Designing a nanobody against a Peribacillus HEAT repeat protein

The target is a HEAT repeat domain-containing protein from Peribacillus, or possibly one domain of it. The site is a mostly helical surface with some adjoining loops, where acidic side chains are mixed with hydrophobic and aromatic ones.

Target sequence: MSAYIDGYELSVERAKELCKSNDSEEILDGISIWECSYKDLTELASTLLMFLETNSEIYIQESASQCLVKLITNEFVTDEIIIKKALHILGSVEDSEINSDIKYSHKLLLDFINRK

Starting nanobody (VHH, 123 residues): QVQLQESGGGLVQAGGSLRLSCTASGRTFSVNSMGWFRQAPGKEREFVATVRLFYGSTDYADSVKGRFTISRDNAKNTVYLQMNSLKPEDTAVYYCAASKYSRPPSIDGFGYWGQGTQVTVSS

In silico complex, binder last:
Amino acid sequence: MSAYIDGYELSVERAKELCKSNDSEEILDGISIWECSYKDLTELASTLLMFLETNSEIYIQESASQCLVKLITNEFVTDEIIIKKALHILGSVEDSEINSDIKYSHKLLLDFINRK
Amino acid sequence: QVQLQESGGGLVQAGGSLRLSCTASGRTFSVNSMGWFRQAPGKEREFVATVRLFYGSTDYADSVKGRFTISRDNAKNTVYLQMNSLKPEDTAVYYCAASKYSRPPSIDGFGYWGQGTQVTVSS
Repeated sequence: MSAYIDGYELSVERAKELCKSNDSEEILDGISIWECSYKDLTELASTLLMFLETNSEIYIQESASQCLVKLITNEFVTDEIIIKKALHILGSVEDSEINSDIKYSHKLLLDFINRK
Repeated sequence: QVQLQESGGGLVQAGGSLRLSCTASGRTFSVNSMGWFRQAPGKEREFVATVRLFYGSTDYADSVKGRFTISRDNAKNTVYLQMNSLKPEDTAVYYCAASKYSRPPSIDGFGYWGQGTQVTVSS
């Protein structure tokens, strides 16, 4: 089985490998490929939470928060433990100009959860 | 995987307005930002505007700030460029571009391109 990028077959196995990289662009590619695979999305959500807790690079933080909220609000991930962790982690991010997009992701998640 | 179709170009008098549209089709879930670039004859393609599709935040080239507005309609997979107070130096082919990155670091981060639409501003 071969991994494909930019018009080739996408592989969730390749995406997981990229998400373990030390290179931010490879991590960003890994998140995107994994999201597009529609496979193992609960594991993706856990990986995004790990990035939010451990990776200080703003582009990774923004991509992780964006993807995580998209997974939850589109109901690809419904695990209540993951959703509670997402709320906690996004809510704990300092409210600042640098973090404004991440705080917006937190607001979208809150709005989704509080909708009846 | 992603196809982009521009529309709305044409001839307009200086001081006038024009609205460009770009619709994405295909595997659009992986598109996280879209934008516009332009190329005048004999010149290199230059950045005009981008919008982050999830967050809605925008960025503009200095030469168009205050005159051009990029916007999105995610339900239609479409972005718009409203161009006001047009000048002859805005004459160019305008290209829609899309990126898997929410914040593409350069023009190289845009992996999908439309065929372009001509905008001509007469004096």

Numbering runs sequentially along each chain and follows no antibody scheme. Every structure here is computed, as is every verdict on binding, and none is measured. The starting nanobody has no reliably predicted position on the target. Each variant is compared with the parent sequence, meaning the best design up to that point.

1. Owing to S102I, in CDR3, the complex is predicted to strengthen greatly. With serine the model cannot place the binder convincingly, whereas the isoleucine sits against the target's E62 and Q66. Both have short hydrocarbon stretches beneath their polar tips, and a branched hydrophobic side chain plausibly covers these better than a small hydroxyl does. S102I joins the parent sequence.

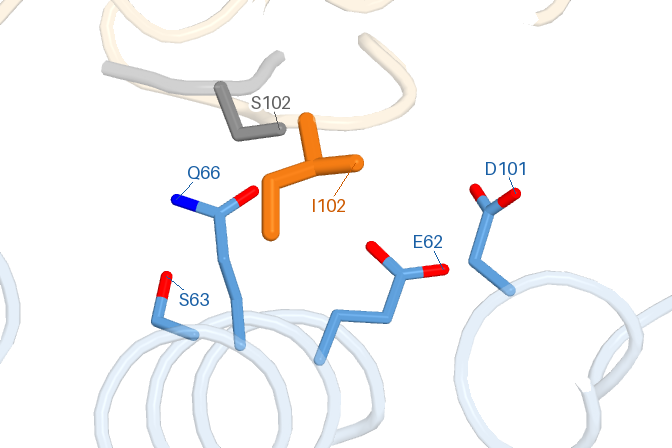
S102I beside target E62, S63, Q66 and D101, with the old side chain gray, the new one orange and target residues blue. These views use one predicted model apiece and draw its polar contacts as dashes; the text goes by what most predictions agree on, which may be fewer bonds.

2. Provided Y55R is present in CDR2, the binder's predicted hold tightens a great deal. The tyrosine lies against target Q66, D101, Y104 and S105, hydrogen bonding to the last. Arginine keeps the Y104 contact and takes over from the binder's R103 a hydrogen bond to target S100 and a salt bridge with target D101. The binder's R52 and I102 also settle against D101, and its F54 against Y104, so the gain may owe much to a better fit among neighbors. Y55R is carried forward.

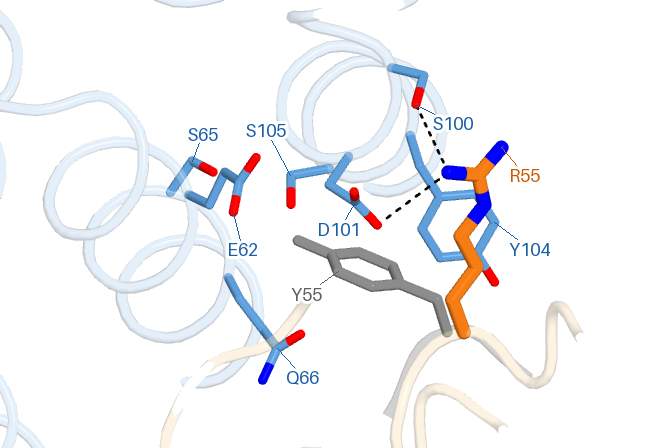
Y55R with target E62, S65, Q66, S100, D101, Y104 and S105.

3. The G109S variant is predicted to bind the target about as well as the parent sequence. This CDR3 position makes no lasting contact with the target as either glycine or serine, so the added hydroxyl presumably has little to offer or disturb. G109 stays.

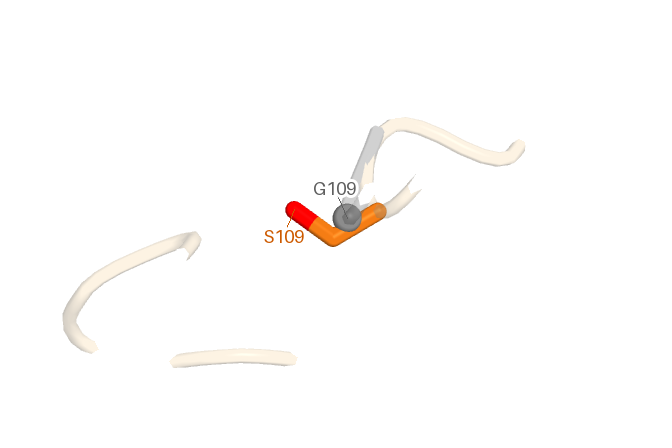
G109S, with no target residue near enough to be drawn.

4. Following R103S, in CDR3, the target is expected to be bound about as well as before. The arginine forms a salt bridge with target E62, hydrogen bonds to the backbone of E97 and I98, and rests on I98. Serine only grazes target Y59, E62 and D101, while the binder's F29 picks up target I5. Polar contacts that look impressive can apparently add little overall, perhaps because water serves those groups nearly as well. The parent sequence keeps R103.

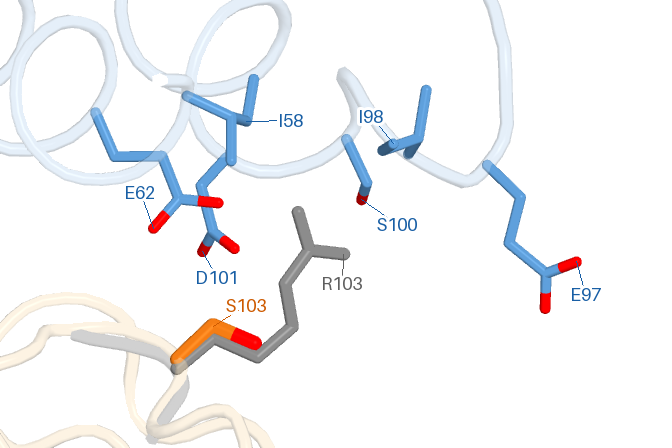
R103S with target I58, E62, E97, I98, S100 and D101.

5. Modeling suggests that, upon F54I, the binder loses much of its affinity. This CDR2 phenylalanine spreads across target Q66, K70, Y104 and L108, and isoleucine reaches only Q66. Hydrophobicity alone seems insufficient here, and the patch probably needs the length and broad face of a ring. F54 stays.

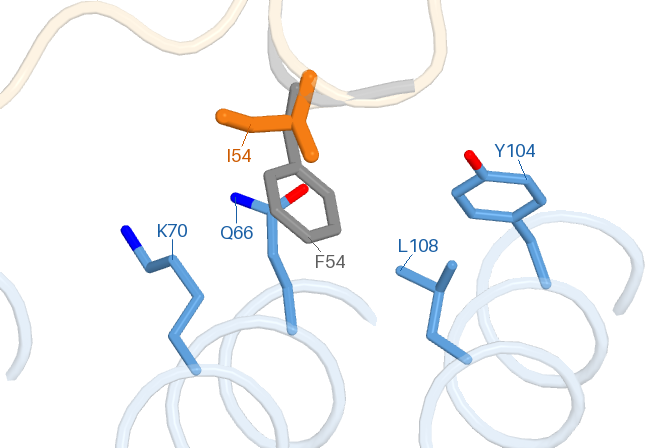
F54I with target Q66, K70, Y104 and L108.

6. In the N32P variant, the binder's modelled hold is weaker. The CDR1 asparagine hydrogen bonds to target Q66, which proline merely brushes. Losing that bond is one possible cost, but proline also restricts the backbone and removes its amide hydrogen, which could strain the loop. The change is dropped.

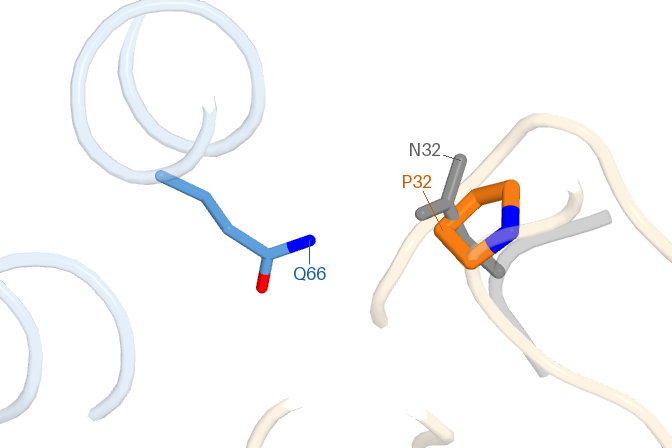
N32P next to target Q66.

7. Owing to R52K+Y101H, the predicted complex neither gains nor loses appreciably. In CDR2, lysine reproduces the arginine's packing and salt bridge with target D101. In CDR3, histidine keeps the tyrosine's hydrogen bond to target E25 and its contacts with L28 and Y59, though it no longer packs against E25. The binder's R103 adds a salt bridge with target D101. Both changes preserve the essential chemistry, which likely explains the tolerance, but neither is tested alone. Neither is adopted.

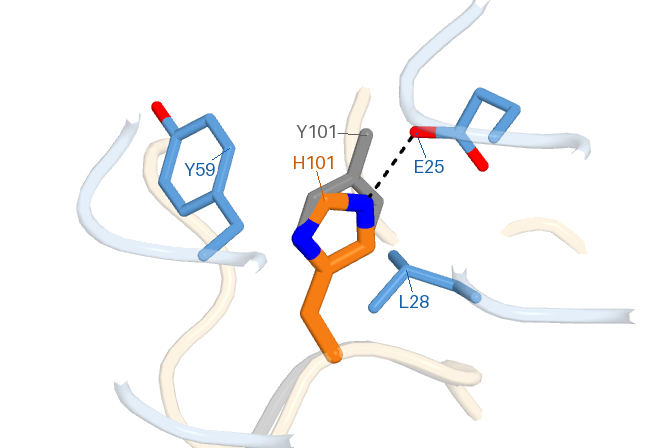
The Y101H change with target E25, L28 and Y59.

8. Provided R55L is present, the binder's hold is predicted to loosen. Leucine lies against target D101, Y104 and S105 but cannot make the arginine's salt bridge to D101 or hydrogen bond to S100. The binder's R52 and F54 lose their packing on target D101 and Y104 respectively, and its R103 trades E62 for E97. New contacts, from binder S57 to target D101 and binder R27 to target Y8, do not make up the difference. Like the original tyrosine, leucine may be too bulky and greasy for this polar spot. R55 stays.

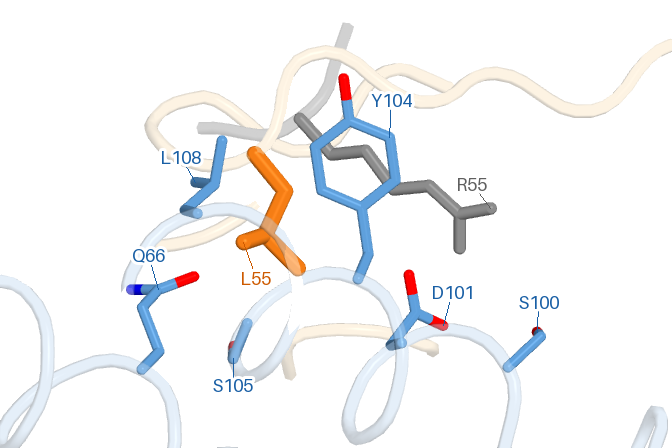
R55L with target Q66, S100, D101, Y104, S105 and L108.

9. The N32H variant is computed to bind about as well as the parent sequence. Histidine gives up the hydrogen bond to target Q66 and only skims the target's S32 and Q66, while binder R27 gains contact with target Y8. The bond therefore looks dispensable, and the proline result more likely reflects backbone constraint. N32 is retained.

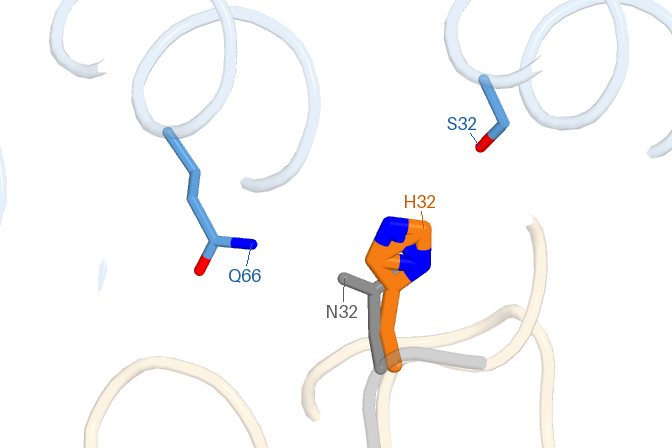
N32H with the target's S32 and Q66.

10. Following Y101L, the target is predicted to be bound less well than by the parent sequence. Leucine keeps the contact with target Y59 but loses L28 and both the packing and hydrogen bond with E25. The neighboring binder K100 also comes off L28, although binder R27 picks up target Y8. Considering the histidine variant too, this position seems to want a ring that can donate a hydrogen bond. Y101 stays.

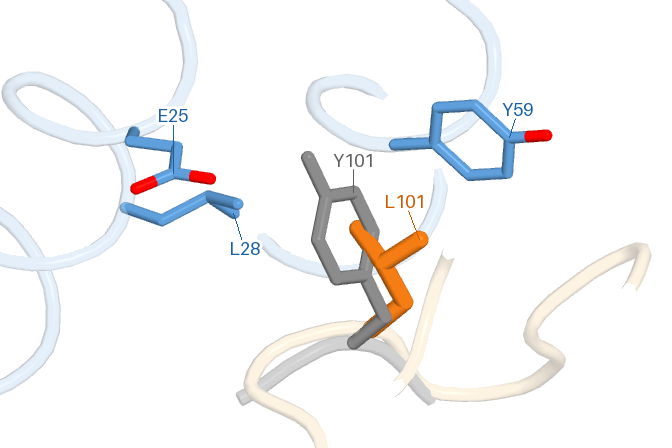
Y101L with target E25, L28 and Y59.

11. Modeling suggests that, upon I102F, the binder suffers a large loss of affinity. Isoleucine nestles against target E62, Q66 and D101, whereas with phenylalanine no dependable binding arrangement emerges, leaving no new contacts to interpret. A reasonable inference is that the space is size-selective, with serine too small or polar and phenylalanine too large. I102 stays.

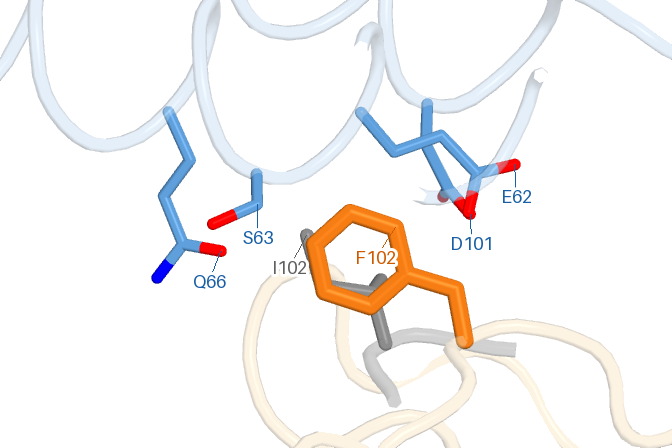
I102F with target E62, S63, Q66 and D101.

12. In the R55S variant, the binder's predicted hold is essentially unchanged. Serine touches only target Y104, and the binder's R103 resumes the hydrogen bond to target S100 and salt bridge with D101. A charge at position 55 is thus not required. R103 makes those same bonds in the much poorer tyrosine design, so they cannot be the whole explanation. The pattern suggests that polar arginine and serine both suit a spot where tyrosine and leucine fit badly. The parent sequence keeps R55.

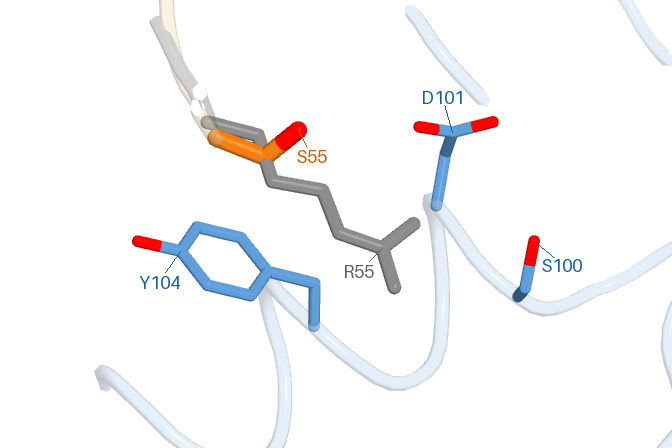
R55S with target S100, D101 and Y104.

13. Owing to F54Y+P105D, the modelled complex weakens sharply. In CDR2, tyrosine keeps the phenylalanine's contacts and adds a hydrogen bond to target S105. In CDR3, aspartate loses the proline's contact with target Y59 and finds no steady replacement. Binder F29 also leaves target I33, and binder K100 leaves L28. A new negative charge near an acidic surface is the more obvious suspect, but the pair cannot be separated. Both changes are dropped.

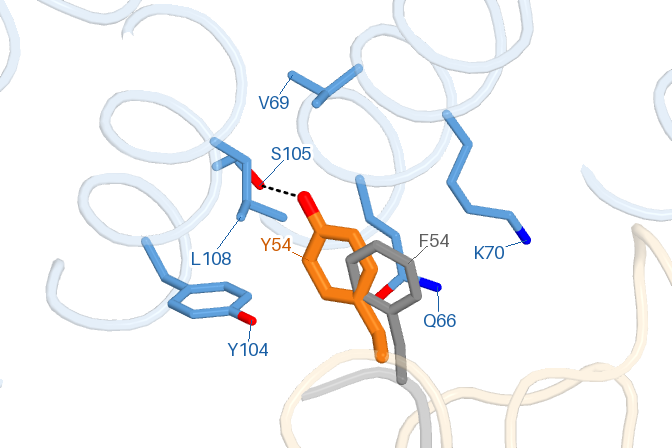
The F54Y change with target Q66, V69, K70, Y104, S105 and L108.

14. Provided K100R is present in CDR3, the binder's hold is expected to loosen. Lysine packs against target E25, L28 and D29 and forms salt bridges with both acids. Arginine keeps the bridges and loses only the packing on D29, while binder F29 gains target I5. These small differences do not clearly explain the drop, though the broader guanidinium group may fit less neatly between the acids. K100 stays.

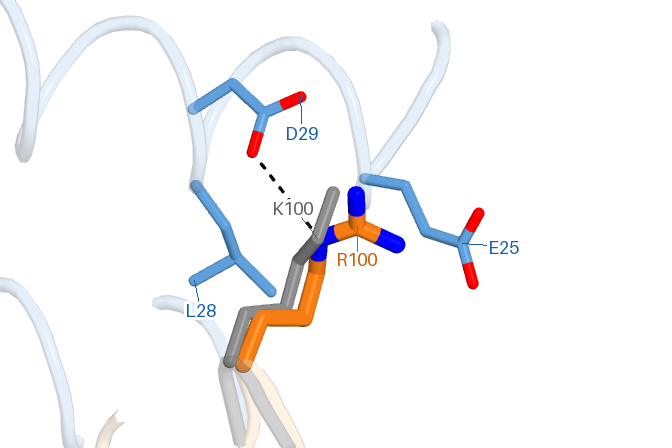
K100R with target E25, L28 and D29.

15. The K100A variant is predicted to bind the target far worse. The salt bridges to target E25 and D29 vanish along with the L28 contact, and the nanobody adopts a different pose in which the alanine touches target I5. Together with the arginine result, this suggests that the positive charge helps fix the binder's orientation, while lysine's slim shape improves the fit. K100 is again retained.

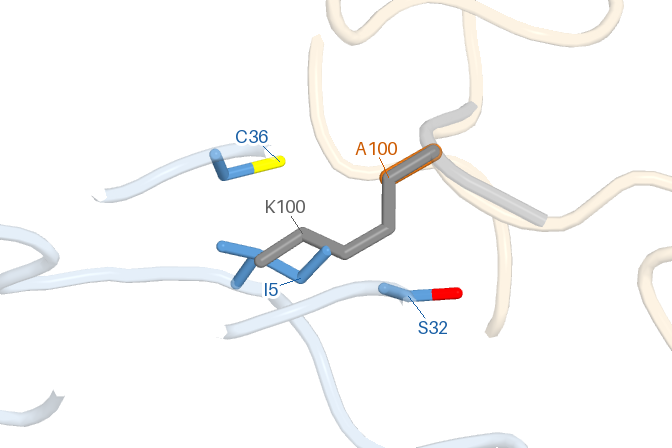
K100A with target I5, S32 and C36, the old binder laid onto the new pose.

16. Following Y101V, predicted binding is worse than with the parent sequence. Like leucine, valine holds on to target Y59 alone, giving up E25 and L28, and binder K100 again loses L28. The binder's R103 also exchanges its E62 salt bridge for one with E97 and loses its hydrogen bond to the I98 backbone. This supports the idea that an aliphatic side chain cannot replace a polar ring here. Y101 stays.

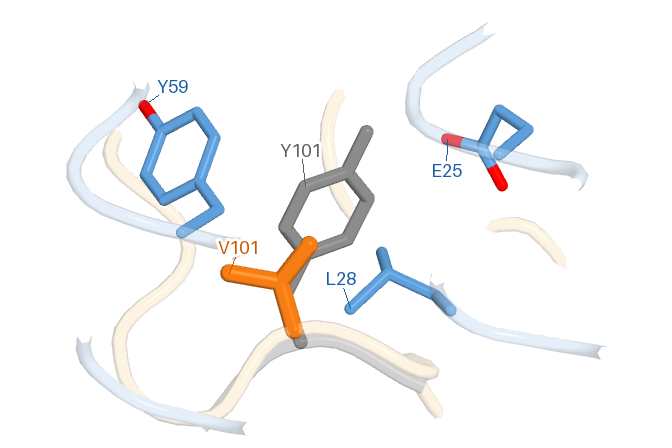
Y101V with target E25, L28 and Y59.

17. Modeling suggests that, upon F29L, the binder's affinity falls steeply. This CDR1 phenylalanine covers a largely hydrophobic patch made of the target's L10, S32, I33 and C36. Leucine reaches only C36, and a new salt bridge from binder R103 to target D101 does not compensate. The smaller side chain probably leaves too much of the patch uncovered. F29 stays.

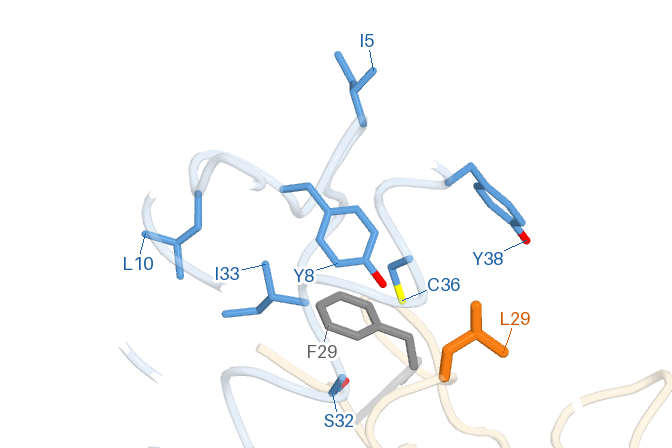
F29L with target I5, Y8, L10, S32, I33, C36 and Y38.

18. In the P105R+G111A variant, with both changes in CDR3, the binder's predicted hold is stronger. Proline touches only target Y59. Arginine lies along I58 and Y59, hydrogen bonds to Y59 through the backbone and forms a salt bridge with E62, while binder R103 switches its bridge from E62 to E97. Position 111 has no steady target contact before or after. The arginine is the likelier contributor, although an effect of alanine on loop shape cannot be excluded. Both changes are carried forward.

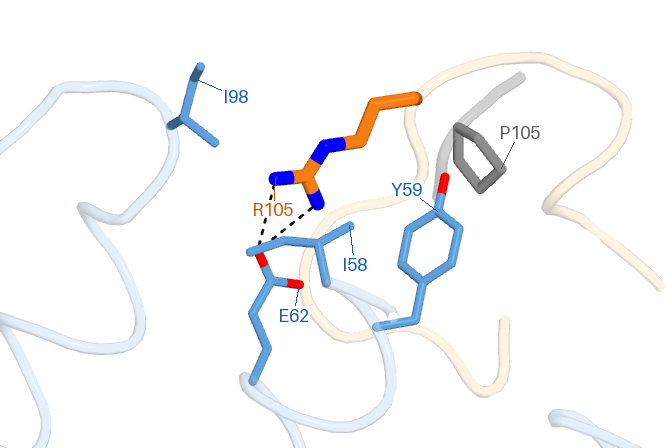
The P105R change with target I58, Y59, E62 and I98.

The best design overall is Y55R+S102I+P105R+G111A. It has a confidently modelled interface and is predicted to bind far better than the starting nanobody.

Final sequence: QVQLQESGGGLVQAGGSLRLSCTASGRTFSVNSMGWFRQAPGKEREFVATVRLFRGSTDYADSVKGRFTISRDNAKNTVYLQMNSLKPEDTAVYYCAASKYIRPRSIDGFAYWGQGTQVTVSS

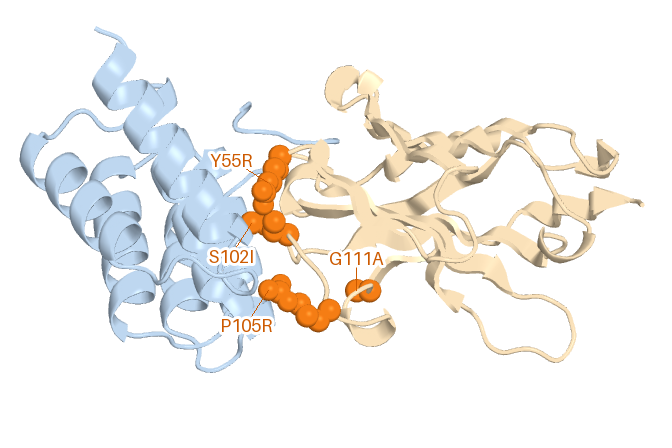
The whole final complex, with the target pale blue, the binder pale orange and side chains that differ from the start as orange spheres.

For this target, the predictions favor a few well-fitted hydrophobic anchors among positive charges. Binder F29 covers target L10, S32, I33 and C36, and binder F54 covers Q66, K70 and L108, with smaller aliphatic replacements faring much worse. Binder position 102 favors isoleucine against target E62, Q66 and D101, over either serine or phenylalanine. Position 100 favors lysine specifically, pairing with target E25 and D29, and position 101 favors a hydrogen-bonding ring that spans E25, L28 and Y59.

Around target D101, the models favor arginine or serine at binder position 55, and accept either positive residue tried at 52. Arginine at binder 105 appears to suit target I58, Y59 and E62, though it is only tested together with G111A. Binder positions 103 and 109 tolerate serine. The predictions argue against tyrosine or leucine at 55, proline at 32, aliphatic residues at 101 and, more tentatively, an acid at 105.